# Designing a minibinder for a DUF1508 domain

A site made of strands and loops poses a mixed chemical problem. Exposed backbone groups give up water when they are covered and need new hydrogen-bond partners, while nonpolar side chains need surfaces of matching shape. Our example is a DUF1508 domain-containing protein from *Avrilella dinanensis*, approached by a 64-residue minibinder with three helices. All structures and binding effects here are computed, and only experiments could confirm them.

Target sequence: MATFVITKNAHGKYKLAYHDYKGTAIAVGGALESKEECFLVIDEFKQDFHRADISSLRTPKDQHYFQMQLDEEVIFKSRKFNTLLRMEKALEDFKKNFVPSEVLDFTENIFEPHT

Starting binder: QENSEIYNLAKEQVRRNFEAFKEKKGSDNLEEFAAYFRKYAAQFSEPMQAIFNKALEDFEKELQ

Folding the sequences together gives this model.
């Protein structure tokens, strides 16, 4: 099952990632100020994907990646792929699977004072 | 190919929550902690529950 993953980096910023059904991180978003922003970004992206702009890009090292924008704001940026074919397969996987994807919050601590 | 990245995140979450459990409860009772963590994991889909429970089991084995 594909998932959205929320983590917190060493600087306390919230990172957002899409993992495919194999658990591989395909694309990332953030750094955001709160986990609530992460949930909002995911929900808005699921609702508004029909109007997203998807760009195919190349690095100086001849790797391939995609970006997804809403209103000219980059929401997700993929990992780098060594071939165009692998990038395109990952993009198709994202497009097919992200809407029903579960959101996993790995910043949660069930023994914190606040419930 | 593998769910190792999600598994590793789950293992880290188990570890952090066990440390918090020890501080809050004043106890290192692993069986009691595991019961709390399994209850938390039950809110997720079955594939995700399996990953969380596997991470918990492996964490328990490592503590011995």
């Amino acid at each position: 099952m594909a998932t959205f993953v929320i983590t917190k980096n060493a600087h306390g910023k919230y990172k957002l990632a899409y993992h495919d059904y194999k658990g591989t991180a395909i694309a990332v978003g953030g750094a955001l100020e709160s986990k609530e922003e992460c949930f909002l970004v995911i929900d808005e992206f699921k609702q508004d994907f029909h109007r997203a702009d998807i760009s195919s890009l190349r690095t100086p090292k001849d790797q391939h990646y995609f970006q997804m924008q809403l209103d000219e704001e980059v929401i997700f940026k993929s990992r780098k792929f060594n071939t165009l074919l692998r990038m395109e397969k990952a993009l198709e996987d994202f497009k097919k699977n992200f809407v029903p994807s579960e959101v996993l919050d790995f910043t949660e601590n069930i023994f914190e004072p606040h419930t | 190919q593998e769910n190792s990245e999600i598994y590793n995140l789950a293992k880290e979450q188990v570890r952090r929550n066990f440390e918090a459990f020890k501080e809050k409860k004043g106890s290192d009772n692993l069986e009691e902690f595991a019961a709390y963590f399994r209850k938390y994991a039950a809110q997720f889909s079955e594939p995700m529950q399996a990953i969380f429970n596997k991470a918990l089991e492996d964490f328990e084995k490592e503590l011995q």

Each mutant carries one or more replacements in the binder and is compared with the parent sequence, meaning the best design up to that point.

## Around the target's Phe106 and the loop that follows

Phe52Leu has a negative predicted effect. In the parent sequence, this helix 3 ring rests against the target's Phe106. With leucine, no reliable bound arrangement emerges, which suggests that a smaller, nonaromatic group fills this space less well.

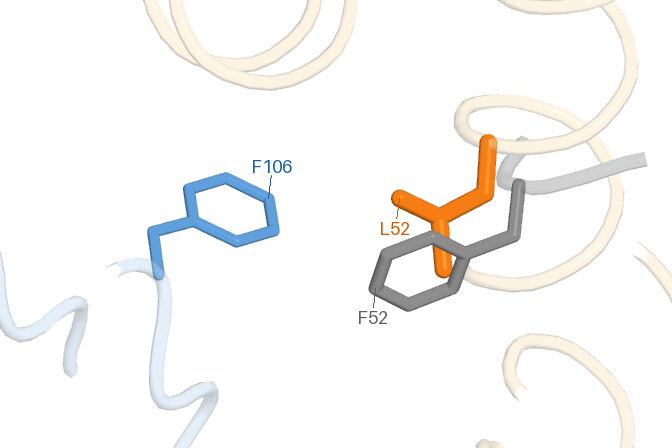
Phe52Leu beside the target's Phe106, with the old side chain gray, the new one orange and target residues blue. Each close-up shows one of several predicted models, with close polar atoms joined by dashes; the discussion ignores those that don't recur across predictions.

For Gln13Asn, the predicted effect is negative. Gln13, in helix 1, touches the target's Phe106 and hydrogen-bonds to the backbone of Asp105 and Glu108. Asparagine keeps only the Phe106 contact, probably because its amide sits one carbon closer to the helix.

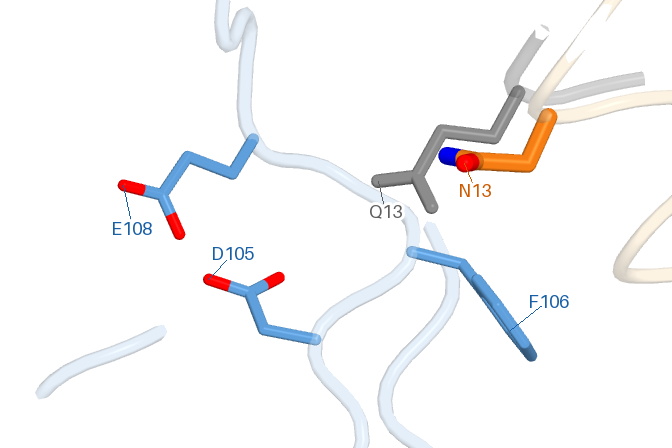
Gln13Asn with the target's Asp105, Phe106 and Glu108.

Tyr36Lys + Tyr40Glu is predicted to have a strongly negative effect. In helix 2, Tyr36 covers the target's Phe111, while Tyr40 lies against Glu108 and Ile110. The mutant cannot be placed with confidence. Flexible, charged chains plausibly make poor substitutes for broad rings, though we cannot apportion the loss between them.

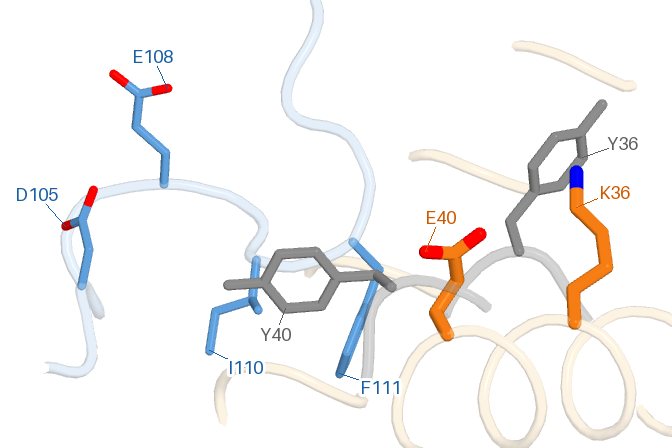
Tyr36Lys + Tyr40Glu near the target's Glu108, Ile110 and Phe111.

## Along helix 1 and its neighbors

With Glu5Lys + Phe37Met, the predicted effect is negative. Glu5, early in helix 1, touches the target's His19 and hydrogen-bonds to the Ala25 backbone. Lysine retains the contact but loses the bond, perhaps because its ammonium group cannot accept one. Met37, in helix 2, engages the target's Ile110, which Phe37 only grazed, but either replacement could be responsible.

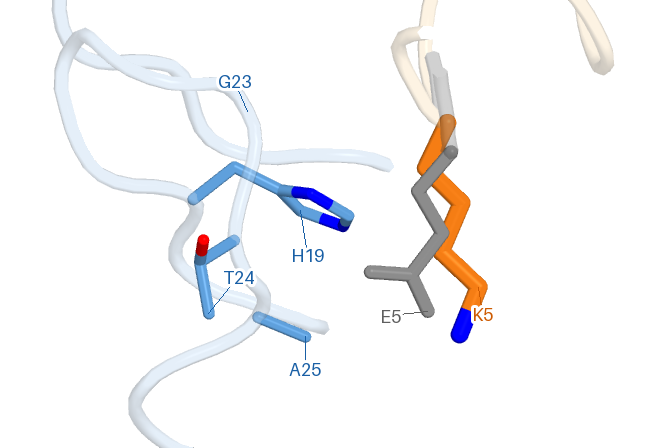
Glu5Lys beside the target's His19, Gly23, Thr24 and Ala25.

A large negative effect is predicted for Leu9Phe + Met48Asp. Leu9 of helix 1 sits against the target's Thr7 and Phe106, and Met48 of helix 3 against Thr3 and Leu104. The mutant yields no dependable complex. The ring may crowd its site, or the carboxylate may be costly to bury beside leucine.

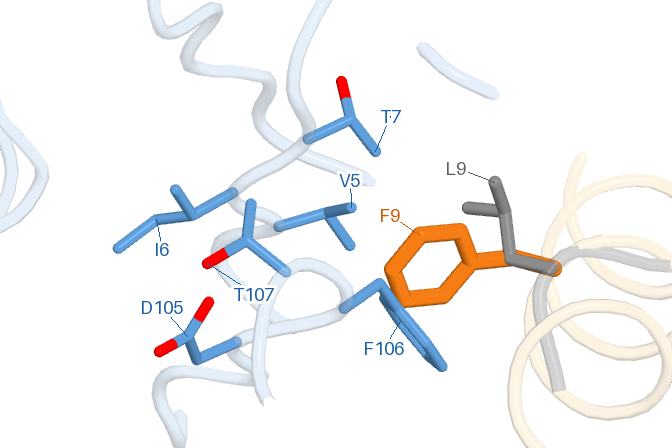
Leu9Phe, laid onto the earlier design's pose, near the target's Val5, Thr7 and Phe106.

Ala20Val gives a negative predicted effect. Alanine in helix 1 only brushes the target's Asn109 and Phe111, whereas valine presses on both. Other contacts shift in both directions and offer no clear explanation. Valine's low helix propensity may contribute.

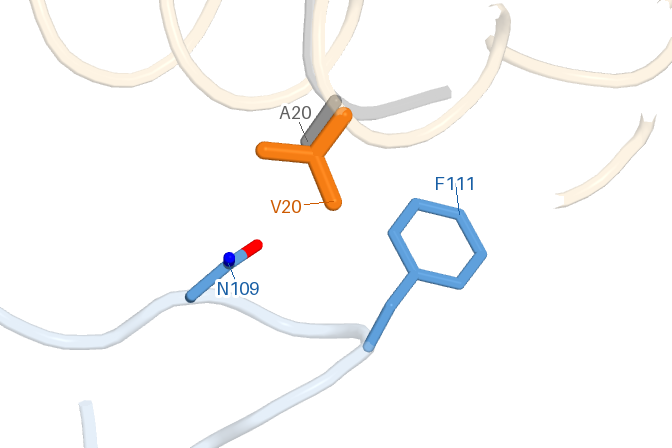
Ala20Val next to the target's Asn109 and Phe111.

The predicted effect of Gln1Phe + Gln13Tyr is negative. Gln1, at the binder's tip, skims the target's Lys22, and phenylalanine there finds no lasting partner. Tyr13 spreads over the target's Phe106, Glu108 and Ile110, keeping the backbone bond to Glu108 but losing that to Asp105. Broader contact does not ensure improvement, and the two replacements cannot be separated.

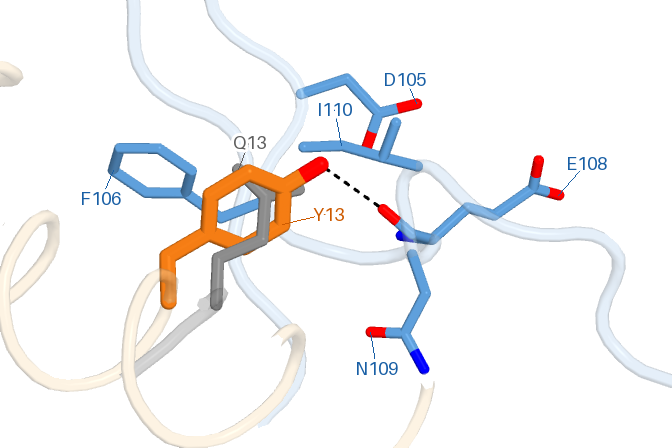
Gln13Tyr among the target's Asp105, Phe106, Glu108 and Ile110.

Arg16Lys + Pro47Glu also comes out negative in the prediction. Arg16, in helix 1, hydrogen-bonds to the backbone of the target's Phe106, while lysine makes no stable contact despite having the same charge. Arginine's reach and geometry may therefore matter. At the start of helix 3, Glu47 keeps proline's contact with the target's Met1 and adds a bond to its backbone, but sacrifices proline's rigidity.

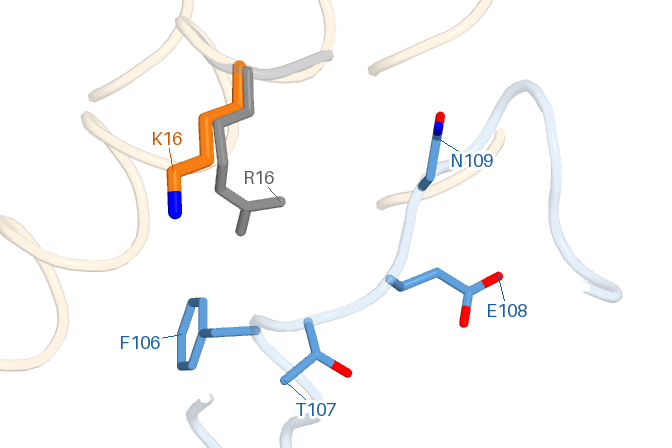
Arg16Lys beside the target's Phe106, Thr107, Glu108 and Asn109.

For Gln13Phe, the predicted effect is strongly positive. Phenylalanine gives up glutamine's backbone hydrogen bonds and lies across the target's Phe106, Glu108 and Ile110. The binder's Asn17 and Phe37 now settle against Ile110 too. Well-fitted nonpolar surface apparently outweighs the lost bonds. The earlier tyrosine reached the same residues, so its hydroxyl or the accompanying Gln1Phe may have been the obstacle. Phe13 enters the parent sequence.

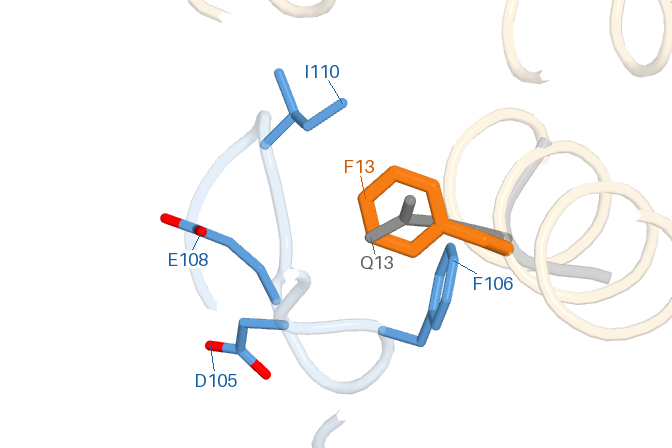
Gln13Phe with the target's Asp105, Phe106, Glu108 and Ile110.

Leu9Ala + Glu23Lys has a strongly negative predicted effect. Alanine still touches the target's Phe106 but no longer reaches Thr7. Position 23, further along helix 1, has no persistent target contact in either form. A gap left by leucine is thus the likelier cause, although the charge reversal is not tested alone.

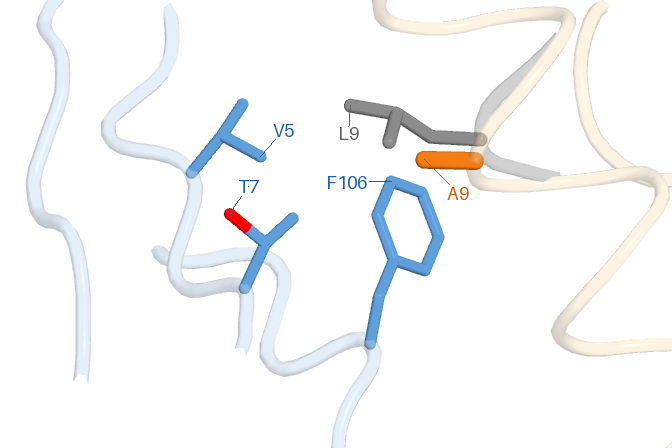
Leu9Ala near the target's Val5, Thr7 and Phe106.

## The target's Gly23 loop and the Phe106–Glu112 stretch

The prediction for Ile6Leu + Asn17Gln is a positive effect. Ile6 touches the target's His19, Gly23 and Leu104. Leu6 instead lies against Gly23 and Phe106, and its backbone hydrogen-bonds to that of Gly23. Further along helix 1, Gln17 preserves asparagine's bonds to the backbone of the target's Glu108 and Ile110, while losing contact with Phe111. The binder's Ser4 and Glu5 also gain contacts with the Gly23 loop, suggesting a better-seated helix end. Both replacements are carried forward, with the credit shared.

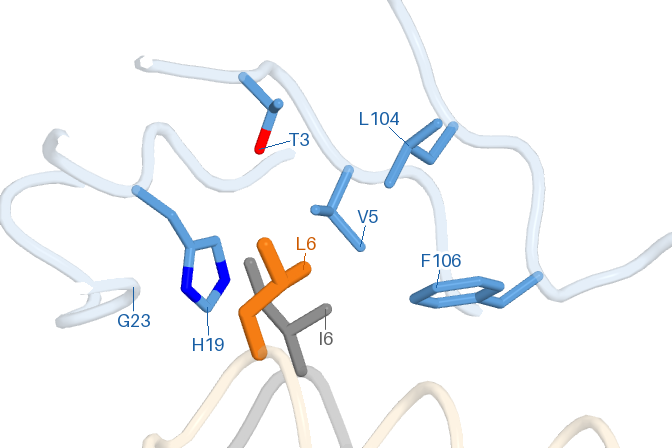
Ile6Leu among the target's His19, Gly23, Leu104 and Phe106.

With Phe13Trp + Phe21Trp, the predicted effect is large and negative. Trp13 keeps the target's Phe106, touches Ile110 and bonds to the Glu108 backbone. Trp21, late in helix 1, stays on the target's Phe111. However, the binder's Leu6 loses Phe106, Lys24 loses Phe111, and Tyr40 loses a hydrogen bond to Glu108. One or both larger rings may be displacing their neighbors.

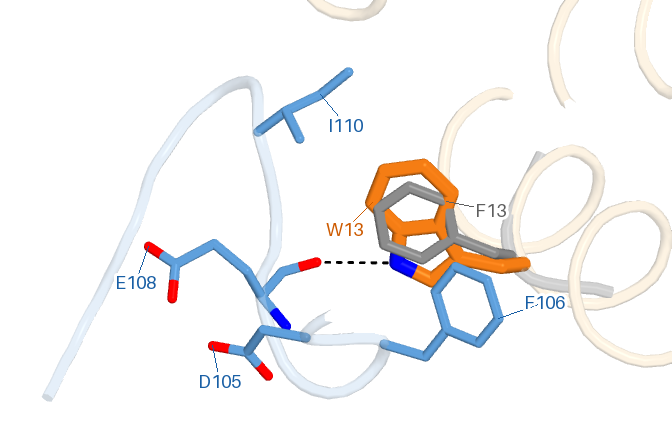
Phe13Trp beside the target's Phe106, Glu108 and Ile110.

Glu5Asp + Met48Thr produces a positive predicted effect. Asp5 keeps glutamate's contact with the target's Thr24 and bond to the Ala25 backbone, adding packing on Ala25 and a backbone-to-backbone bond with Gly23. Thr48 gives up methionine's contacts with the target's Met1 and Thr3, retains Leu104 and hydrogen-bonds to Glu102. Unlike the aspartate tried there earlier, threonine offers a hydroxyl donor and a methyl group, which may suit this mixed surface. The pair joins the parent sequence, their separate contributions unresolved.

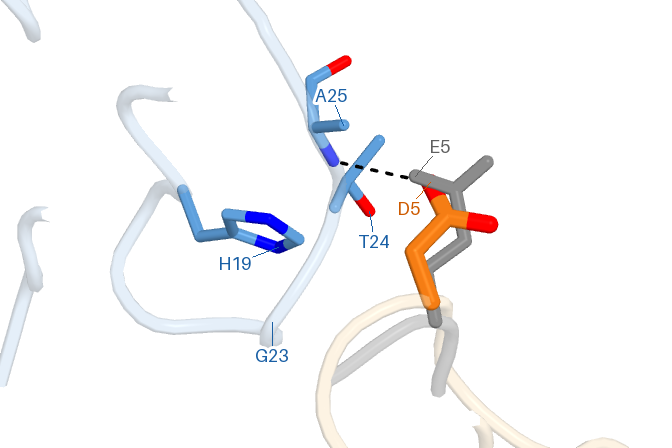
Glu5Asp with the target's Gly23, Thr24 and Ala25.

## The rim and the middle of the binding face

For Asn3Arg + Ala50Arg, the predicted effect is essentially neutral. Neither position, in the opening loop or helix 3, holds a steady target contact before or after. The added charges presumably face solvent, and the parent sequence stands.

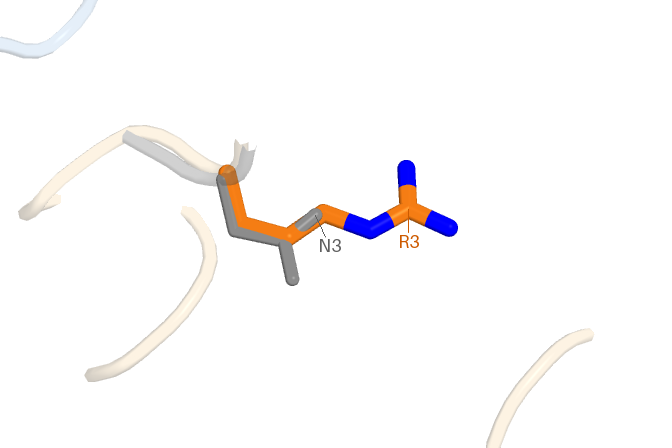
Asn3Arg, with no target residue close enough to be drawn.

Ser4Arg + Phe13Leu is strongly negative in its predicted effect. Ser4, in the opening loop, touches the target's Gly23. Arginine loses this contact, and neighboring Asp5 loses its Gly23 bond. Leu13 keeps the target's Phe106 but falls short of Glu108. Since two regions are disturbed together, either could account for the decline.

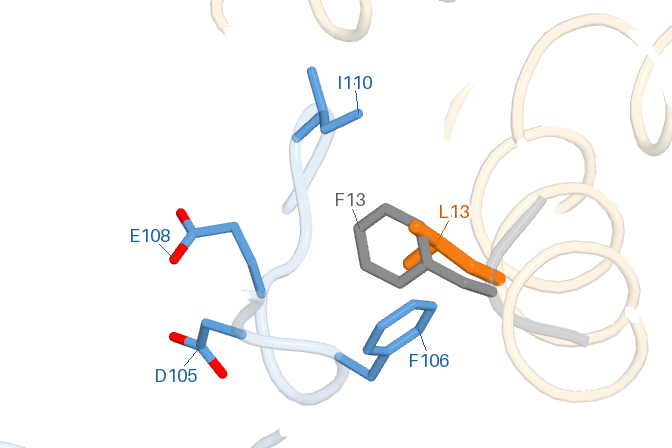
Phe13Leu near the target's Phe106, Glu108 and Ile110.

Lys24Arg leaves predicted binding about unchanged. At the end of helix 1, lysine lies against the target's Phe111 and forms a salt bridge with Glu112. Arginine keeps the packing and trades the bridge for a hydrogen bond to the Phe111 backbone, apparently an even exchange. Lys24 stays.

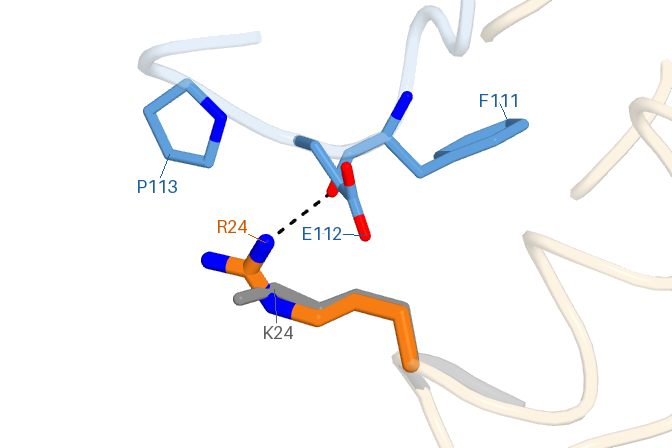
Lys24Arg beside the target's Phe111, Glu112 and Pro113.

## What this target asks of a binder

The best design carries Glu5Asp + Ile6Leu + Gln13Phe + Asn17Gln + Met48Thr. Its predicted binding is far better than that of the starting binder, and its interface is modelled with confidence.

Final binder: QENSDLYNLAKEFVRRQFEAFKEKKGSDNLEEFAAYFRKYAAQFSEPTQAIFNKALEDFEKELQ

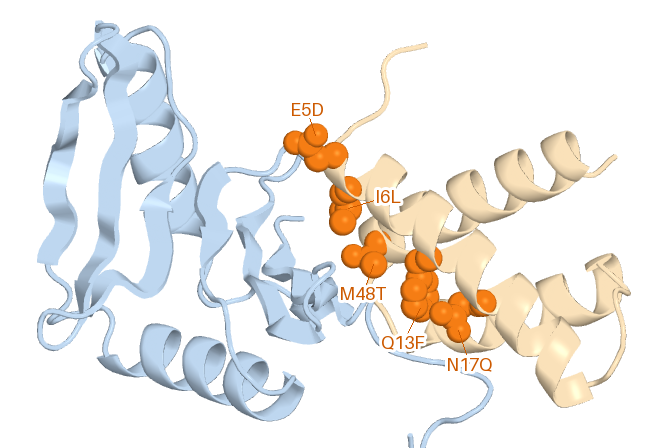
The final complex, with the target pale blue, the binder pale orange and side chains that differ from the start as orange spheres.

The predictions favor a fitted nonpolar cluster around the target's Phe106, supplied by the binder's Leu6, Leu9, Phe13 and Phe52. Phenylalanine at position 13 is the clearest single gain. The binder's Phe21, Phe33 and Tyr36 cover the target's Phe111, while Tyr40 meets Glu108 and Ile110.

Around these rings, the favored design uses polar groups with suitable reach. The binder's Asp5, Arg16 and Gln17 bond to exposed target backbone, and Ser45 and Thr48 to the target's Glu102. Binder position 24 accepts lysine or arginine, and positions 3 and 50 tolerate arginine.

The predictions argue against leucine at binder position 52, asparagine at 13 and valine at 20. Less certainly, because the replacements came in pairs, they discourage resizing Leu9, exchanging Phe13 for another bulky residue, enlarging Phe21, or shortening Arg16 to lysine. With the same caveat, they disfavor arginine at 4, lysine at 5, and charged groups at 36, 40 or 48.